The target is a TIGR02453 family protein from Bacillota. Its site combines a helical stretch, carrying both aromatic and charged side chains, with nearby loops and strands.

The target's sequence: MTFQGYTQETVDFLWGIRFNNERGWFMDHKQDYQNHLLSPTRALAEQVYDAIHEGFPDEPFLLKMSRIYRDARRLHGQGPYKDHLWFCIRTGDQDWTGRPTFYFEIAPDYYSYGMGFWCPRPALMAAYRQGIDRHPEELSRLVRQFNKQDVFALAGPEYARSKGETTPLLRPWYNRKSINLQHDVPLDDRIFSPELAQDVINGFRSLMPFYRYFDRLCASTAEA

The starting design, a 63-residue helical minibinder: MEELIKEMEKLFKKFEEYVEKKFKEFIASGGKISLEEFIEEILRAASYVFRIVVRMLEKFEKQ

Folding the sequences together gives this model.
Amino acid sequence: MTFQGYTQETVDFLWGIRFNNERGWFMDHKQDYQNHLLSPTRALAEQVYDAIHEGFPDEPFLLKMSRIYRDARRLHGQGPYKDHLWFCIRTGDQDWTGRPTFYFEIAPDYYSYGMGFWCPRPALMAAYRQGIDRHPEELSRLVRQFNKQDVFALAGPEYARSKGETTPLLRPWYNRKSINLQHDVPLDDRIFSPELAQDVINGFRSLMPFYRYFDRLCASTAEA
Amino acid sequence: MEELIKEMEKLFKKFEEYVEKKFKEFIASGGKISLEEFIEEILRAASYVFRIVVRMLEKFEKQ
């Protein structure tokens, strides 16, 4: 299935479910959800997955898509439906929130894609900093290339107090509780173009060296 | 007629609530959200509201 672009009905549904987050409205607009949000997102996800799998056939990547229903245990004053949809490409099923993950997300007012951690354990981030201390040149090479591009930005919450000293190049990367390399875009006409799929594919390919760096970190930390 | 007006009032109330929410976030951001970004978000939501109003008027005309 090939992604043909989202439609204006996609955007209208996302605003609609944000404004009318209730079962009656959702059921009345379920066809719009299926045709204009779910189906195009699945097409995008499958096209992106196929390209990543073809380029990295030895990696056991899994494709996972979010569901529109919120977890009933985590509503926190919100309605029963998400006002966004996402997919991710990752390896492994267990402890996936602590592993590096490629993602794409669309919401009424933005879309975002990139690679990072959802919830890395503190022990992993400690090992990350130790790796920088012992072998700073590995990450330095990746960061120099990363600093030459302007699509992705380094994000992730920082510690209030520095965890140590490192080179000026790596300082922004060192003091983080989590790392995400993300491209956040206010919704624009790009979402209506089939070319969005290639943007995401190219983006994930460009981030693959970081994925492998973090994946190796996860593997070595689990053995310890 | 009265049903249409009631539906429009409901829609505009939801939009008002959204604008208030986004304005509060803009102010609380301490300058991290620019005025231009705030205005653009409101315009996107307004575009949705306008399209729904047009659909409501078209449905009323068919009756």

Every structure and outcome here is computed rather than measured, so a change in binding means a change in how a model judges the interface.

## Design 1: R44M

On the binder's second helix, R44 hydrogen-bonds to the backbone of the target's L187. Does R44M sacrifice predicted binding strength?

No, it is preserved. Methionine rests against the target's W15 and D109, and the binder's F15 now meets the target's F19. The new packing may offset the lost hydrogen bond. The starting design stays.

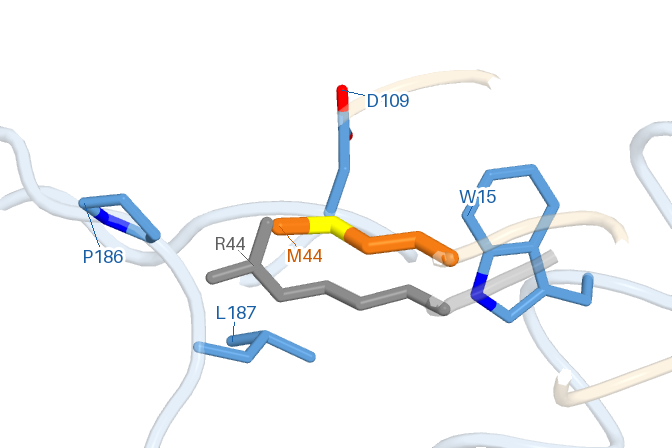
R44M near the target's W15, D109, P186 and L187, with the old side chain gray, the new one orange and target residues blue. The close-ups each come from a single predicted structure, whose polar contacts are dashed; the text goes by what most predictions agree on, which may be fewer bonds.

## Design 2: I52M

Further along that helix, I52 makes no lasting contact with the target. Is the I52M variant predicted to bind more strongly than the best design so far, or more weakly?

More strongly. M52 lies against the target's D12, while the binder's R51 stops packing there but keeps its salt bridge. Methionine's longer, flexible chain probably reaches where isoleucine cannot. I52M is carried forward.

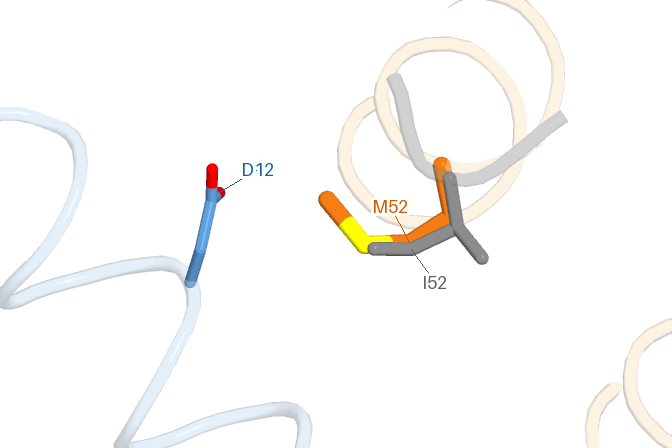
I52M beside the target's D12.

## Design 3: K10Y/F15M/R51K

On the first helix, K10 has no steady partner and F15 only grazes the target's F19. R51 packs against the target's Q8 and pairs with its D12. With K10Y/F15M/R51K, is modelled binding tighter, looser or the same?

Much looser. The model cannot place the binder with confidence, so there are no new contacts to read, and none of the three changes can be singled out.

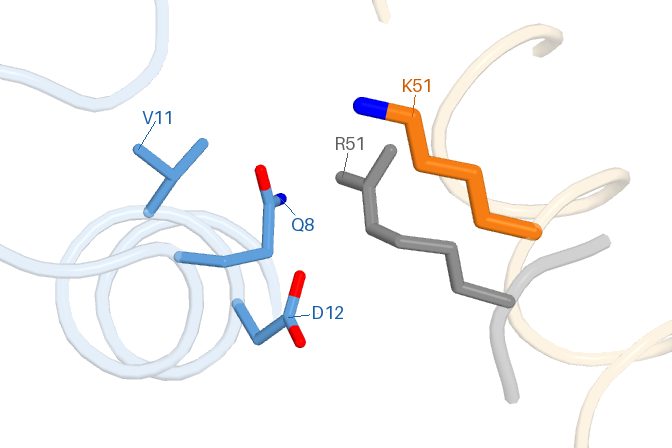
R51K with the target's Q8, V11 and D12.

## Design 4: Y18P

Y18, on the binder's first helix, lies against the target's W15 and F19. Can Y18P be expected to out-bind the best design so far?

No, it falls far short, with no reliable pose. Proline removes the aromatic ring and cannot donate the backbone hydrogen bond a helix needs, so both packing and fold probably suffer.

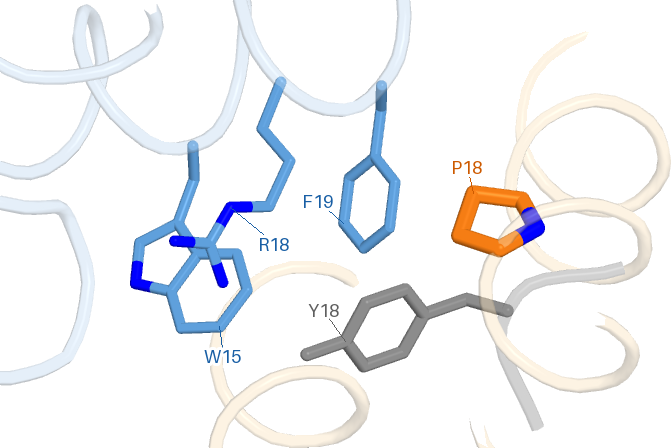
Y18P with the target's W15, R18 and F19.

## Design 5: F15L/R44I/A45Q

The binder's F15 brushes the target's F19, R44 now rests on its D109, and A45 sits against its W15. Does F15L/R44I/A45Q cost predicted strength?

Yes, a great deal, and the binder's placement becomes uncertain. Glutamine may crowd the tryptophan where alanine fits, but that change is not tested alone.

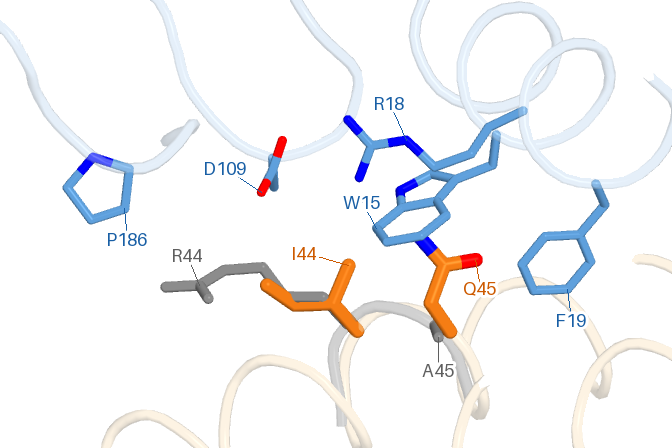
R44I and A45Q, laid onto the earlier design's pose, with the target's W15, R18, F19, D109 and P186.

## Design 6: E41H/R51K/M52S

On the second helix, E41 sits near the target's like-charged D109, R51 touches its Q8 and D12, and M52 also touches D12. Does E41H/R51K/M52S make a stronger or a weaker binder in the model?

A weaker one, again without a trustworthy pose. Shortening two side chains beside D12 may be responsible, though their effects cannot be separated from the histidine's.

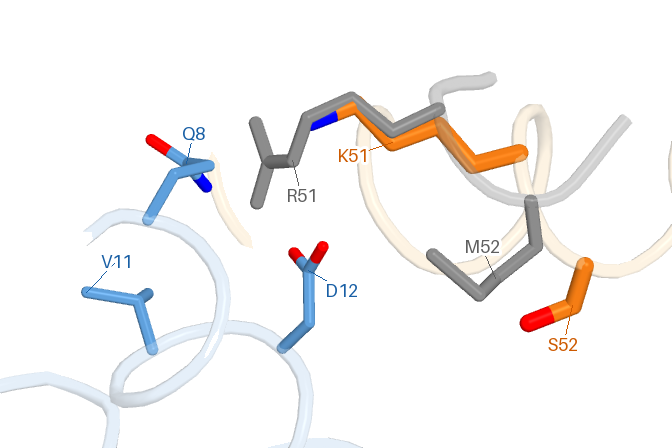
R51K and M52S with the target's Q8, V11 and D12.

## Design 7: Y18M

The binder's Y18 packs against the target's W15 and F19. What is the prediction for Y18M: tighter, looser or the same?

Looser. M18 holds no steady contact with the target. Methionine is hydrophobic and suits a helix, so this loss suggests that the two aromatic partners favor a broad ring.

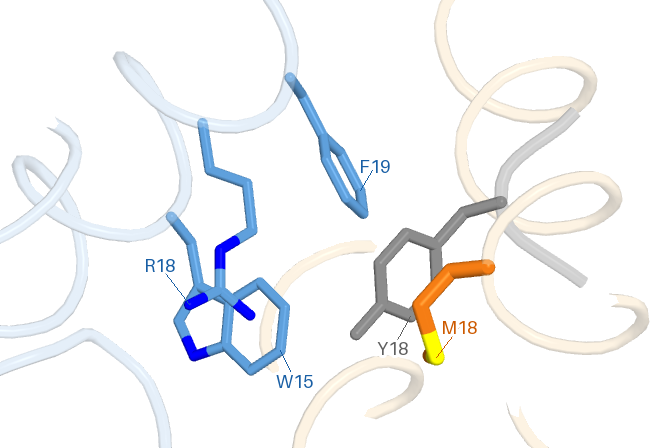
Y18M with the target's W15, R18 and F19.

## Design 8: R44Y

The binder's R44 leans on the target's D109. Can R44Y beat the best design so far in predicted binding?

No, it falls short. Yet Y44 packs against the target's W15 and L187 and hydrogen-bonds to the L187 backbone, while the binder's R51 regains its packing on D12. These contacts do not explain the loss: touching more of the target guarantees nothing.

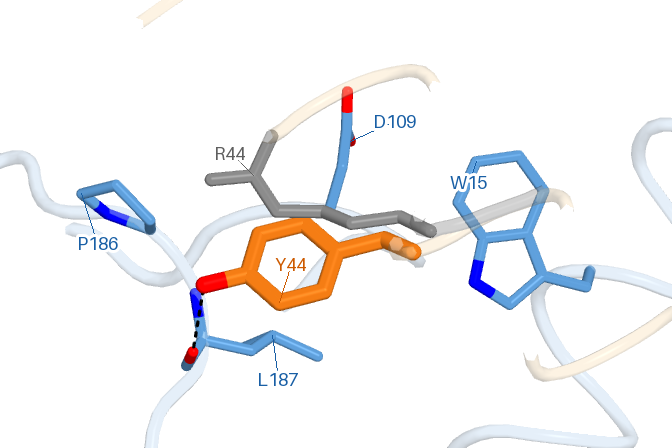
R44Y with the target's W15, D109, P186 and L187.

## Design 9: Y48F

Y48, on the second helix, lies across the target's D12, W15, G16 and F19. Does Y48F give up predicted strength?

Yes, it does. F48 touches the same residues, so the contacts offer no explanation. The only chemical difference is the hydroxyl, which may suit the polar edge of this patch.

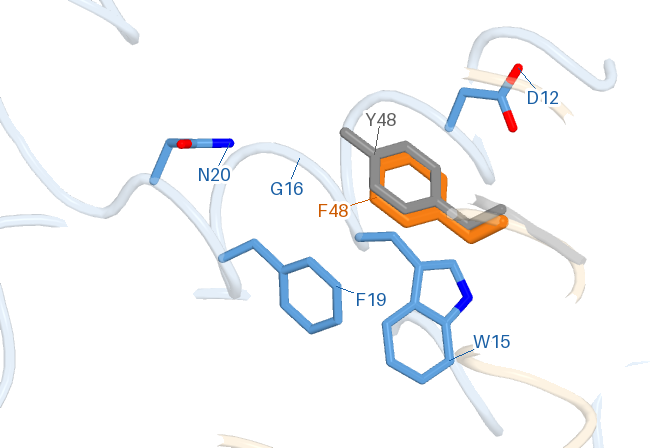
Y48F with the target's D12, W15, G16, F19 and N20.

## Design 10: E41K

The binder's E41 holds its negative charge close to the target's D109. Is the E41K variant expected to be a stronger binder or a weaker one?

A far stronger one. K41 makes no steady contact, although the binder's R44 recovers its hydrogen bond to the backbone of the target's L187. The likely gain is electrostatic, since a positive charge replaces one that repels D109. E41K joins I52M in the best design so far.

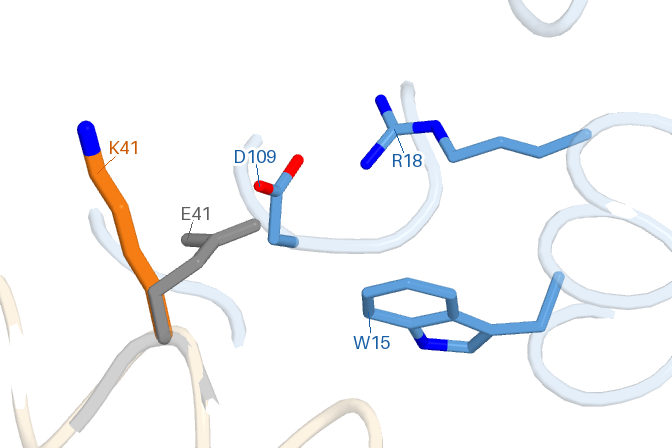
E41K with the target's W15, R18 and D109.

## Design 11: R51E

The binder's R51 packs against the target's Q8 and forms a salt bridge with its D12. With R51E, is computed binding tighter, looser or unchanged?

Looser. E51 has no steady partner, and the interface rearranges: the binder's Y18 leaves the target's W15, Y48 picks up the target's V11, and K14 and R44 switch hydrogen-bond partners. Trading attraction to D12 for repulsion probably shifts the binder.

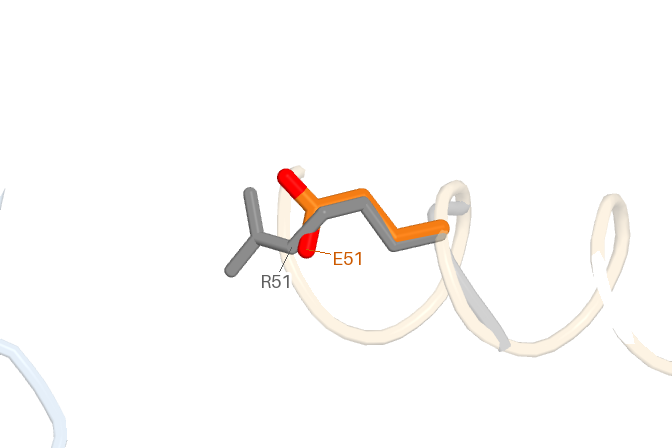
R51E, with the old binder laid onto the new pose and no target residue close enough to draw.

## Design 12: Y48F

The binder's Y48 still covers the target's D12, W15, G16 and F19. With K41 now in place, can Y48F out-bind the best design so far in the model?

No, it falls short again, with the same partners for the ring. A loss in both backgrounds strengthens the inference that the hydroxyl matters.

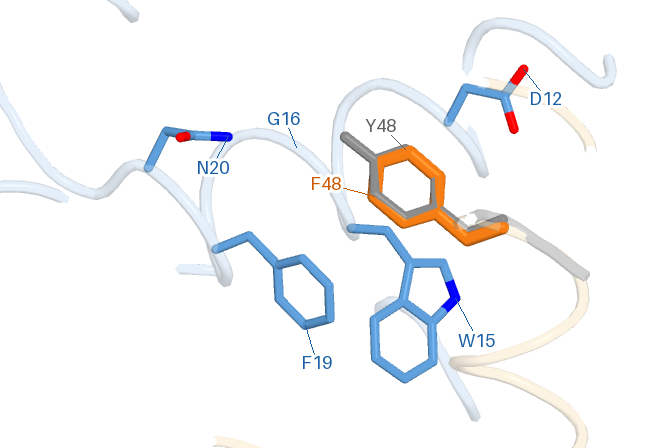
Y48F in the K41 background, with the target's D12, W15, G16, F19 and N20.

## Design 13: E37I

E37, early in the binder's second helix, has no lasting contact with the target. Does E37I sacrifice predicted strength?

No, it stays about the same. Isoleucine finds no steady partner either, which probably explains the tie. The change is not kept.

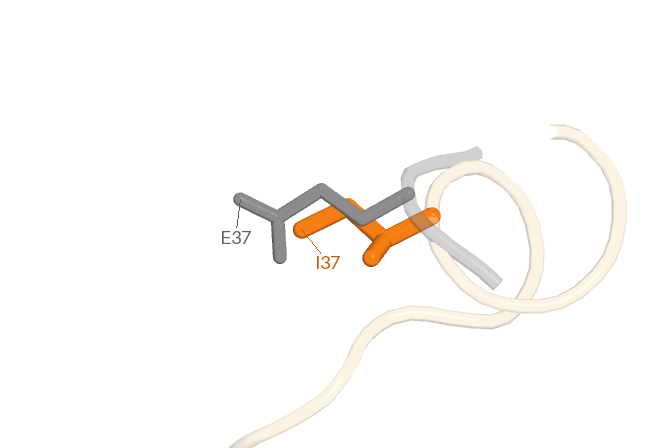
E37I, with no target residue close enough to draw.

## Design 14: E37I/E40S/R44S

Neither E37 nor E40 steadily touches the target, while R44 rests on its D109 and hydrogen-bonds to its L187 backbone. Which describes E37I/E40S/R44S in the prediction: stronger or weaker?

Stronger. I37 and S40 both pack against the target's P186, and S44 hydrogen-bonds to its W15. On the binder's first helix, Y18 gains packing and a hydrogen bond with the target's D109, and K22 forms a salt bridge with it. The binder's K14 loses a hydrogen bond to the target's F19 backbone, and Y48 leaves G16.

Smaller side chains may let the binder settle closer and open D109 to new partners. E37I alone gives a tie, so at least one serine seems needed, but no single change earns the credit. All three are carried forward.

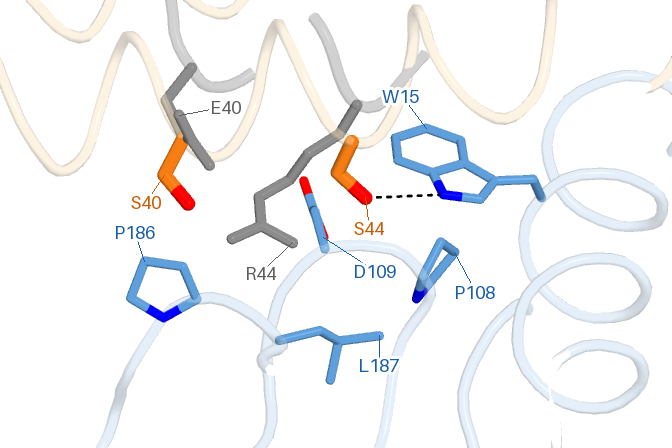
R44S and E40S with the target's W15, P108, D109, P186 and L187.

## Design 15: R51F

The binder's R51 still touches the target's Q8 and pairs with its D12. What is the verdict on R51F: tighter, looser or the same predicted binding?

Much looser. F51 packs against D12 but cannot pair with its charge, and the binder's R55 loses its own salt bridge there. Y48 returns to the target's G16. Leaving that aspartate beside a nonpolar ring, without either arginine partner, is probably costly.

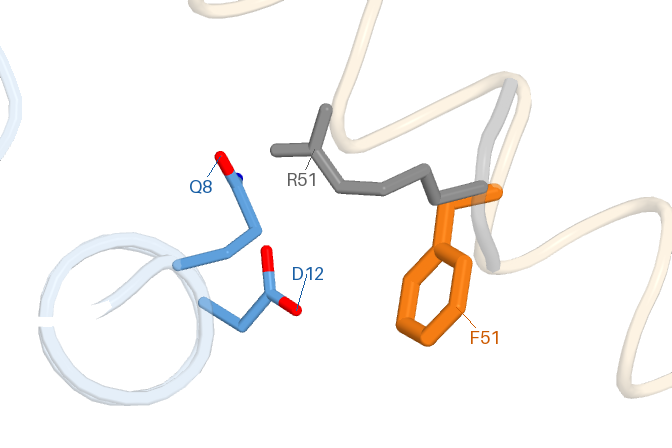
R51F with the target's Q8 and D12.

## Design 16: R55K

One helical turn beyond R51, the binder's R55 also forms a salt bridge with the target's D12. Can R55K be expected to out-bind the best design so far?

No, it ties. K55 keeps the positive charge but hardly reaches D12, suggesting that this second bridge is dispensable while R51 remains. R55 stays.

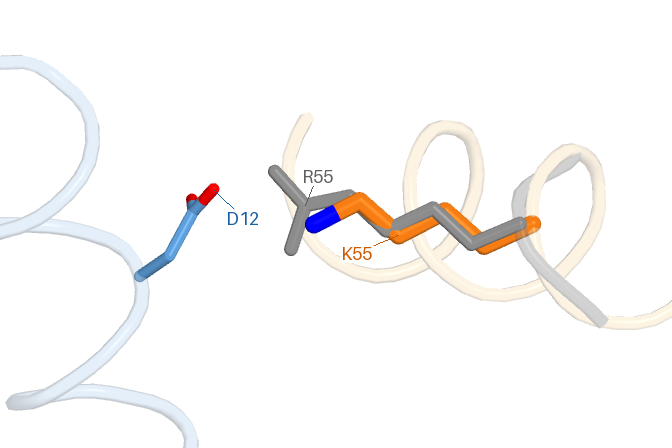
R55K beside the target's D12.

## What this target wants

The best design overall is design 14, which carries E37I/E40S/E41K/R44S/I52M. It has a confidently modelled interface and is predicted to bind far better than the start.

Its sequence: MEELIKEMEKLFKKFEEYVEKKFKEFIASGGKISLEIFISKILSAASYVFRMVVRMLEKFEKQ

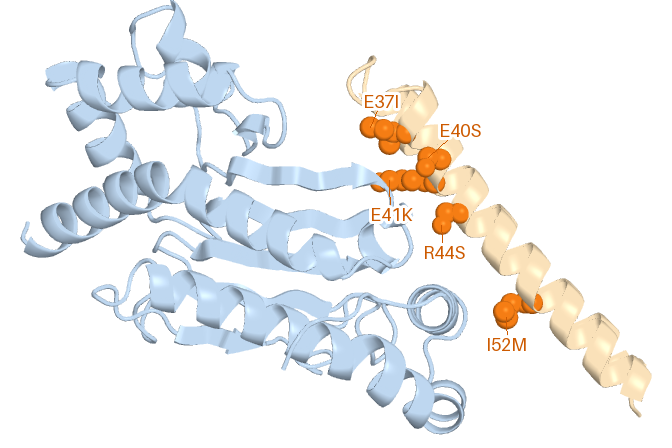
The final complex, with the target pale blue, the binder pale orange and side chains that differ from the start as orange spheres.

The predictions favor tyrosines at binder positions 18 and 48, against the target's W15 and F19, with Y48 keeping its hydroxyl. The binder's L11, K14 and small A45 complete that patch, though none is tested alone.

Around the target's D12, they favor arginine at binder position 51 and methionine at 52, with arginine or lysine at 55. Near the target's D109, they favor lysine at 41, which in the final model packs against D109 and P186, while the binder's K22 supplies a salt bridge. Isoleucine at 37 and serines at 40 and 44 are favored as a set, meeting the target's P186 and W15.

They disfavor negative charge facing either aspartate, phenylalanine at 48 or 51, tyrosine at 44, and proline or methionine in place of the ring at 18.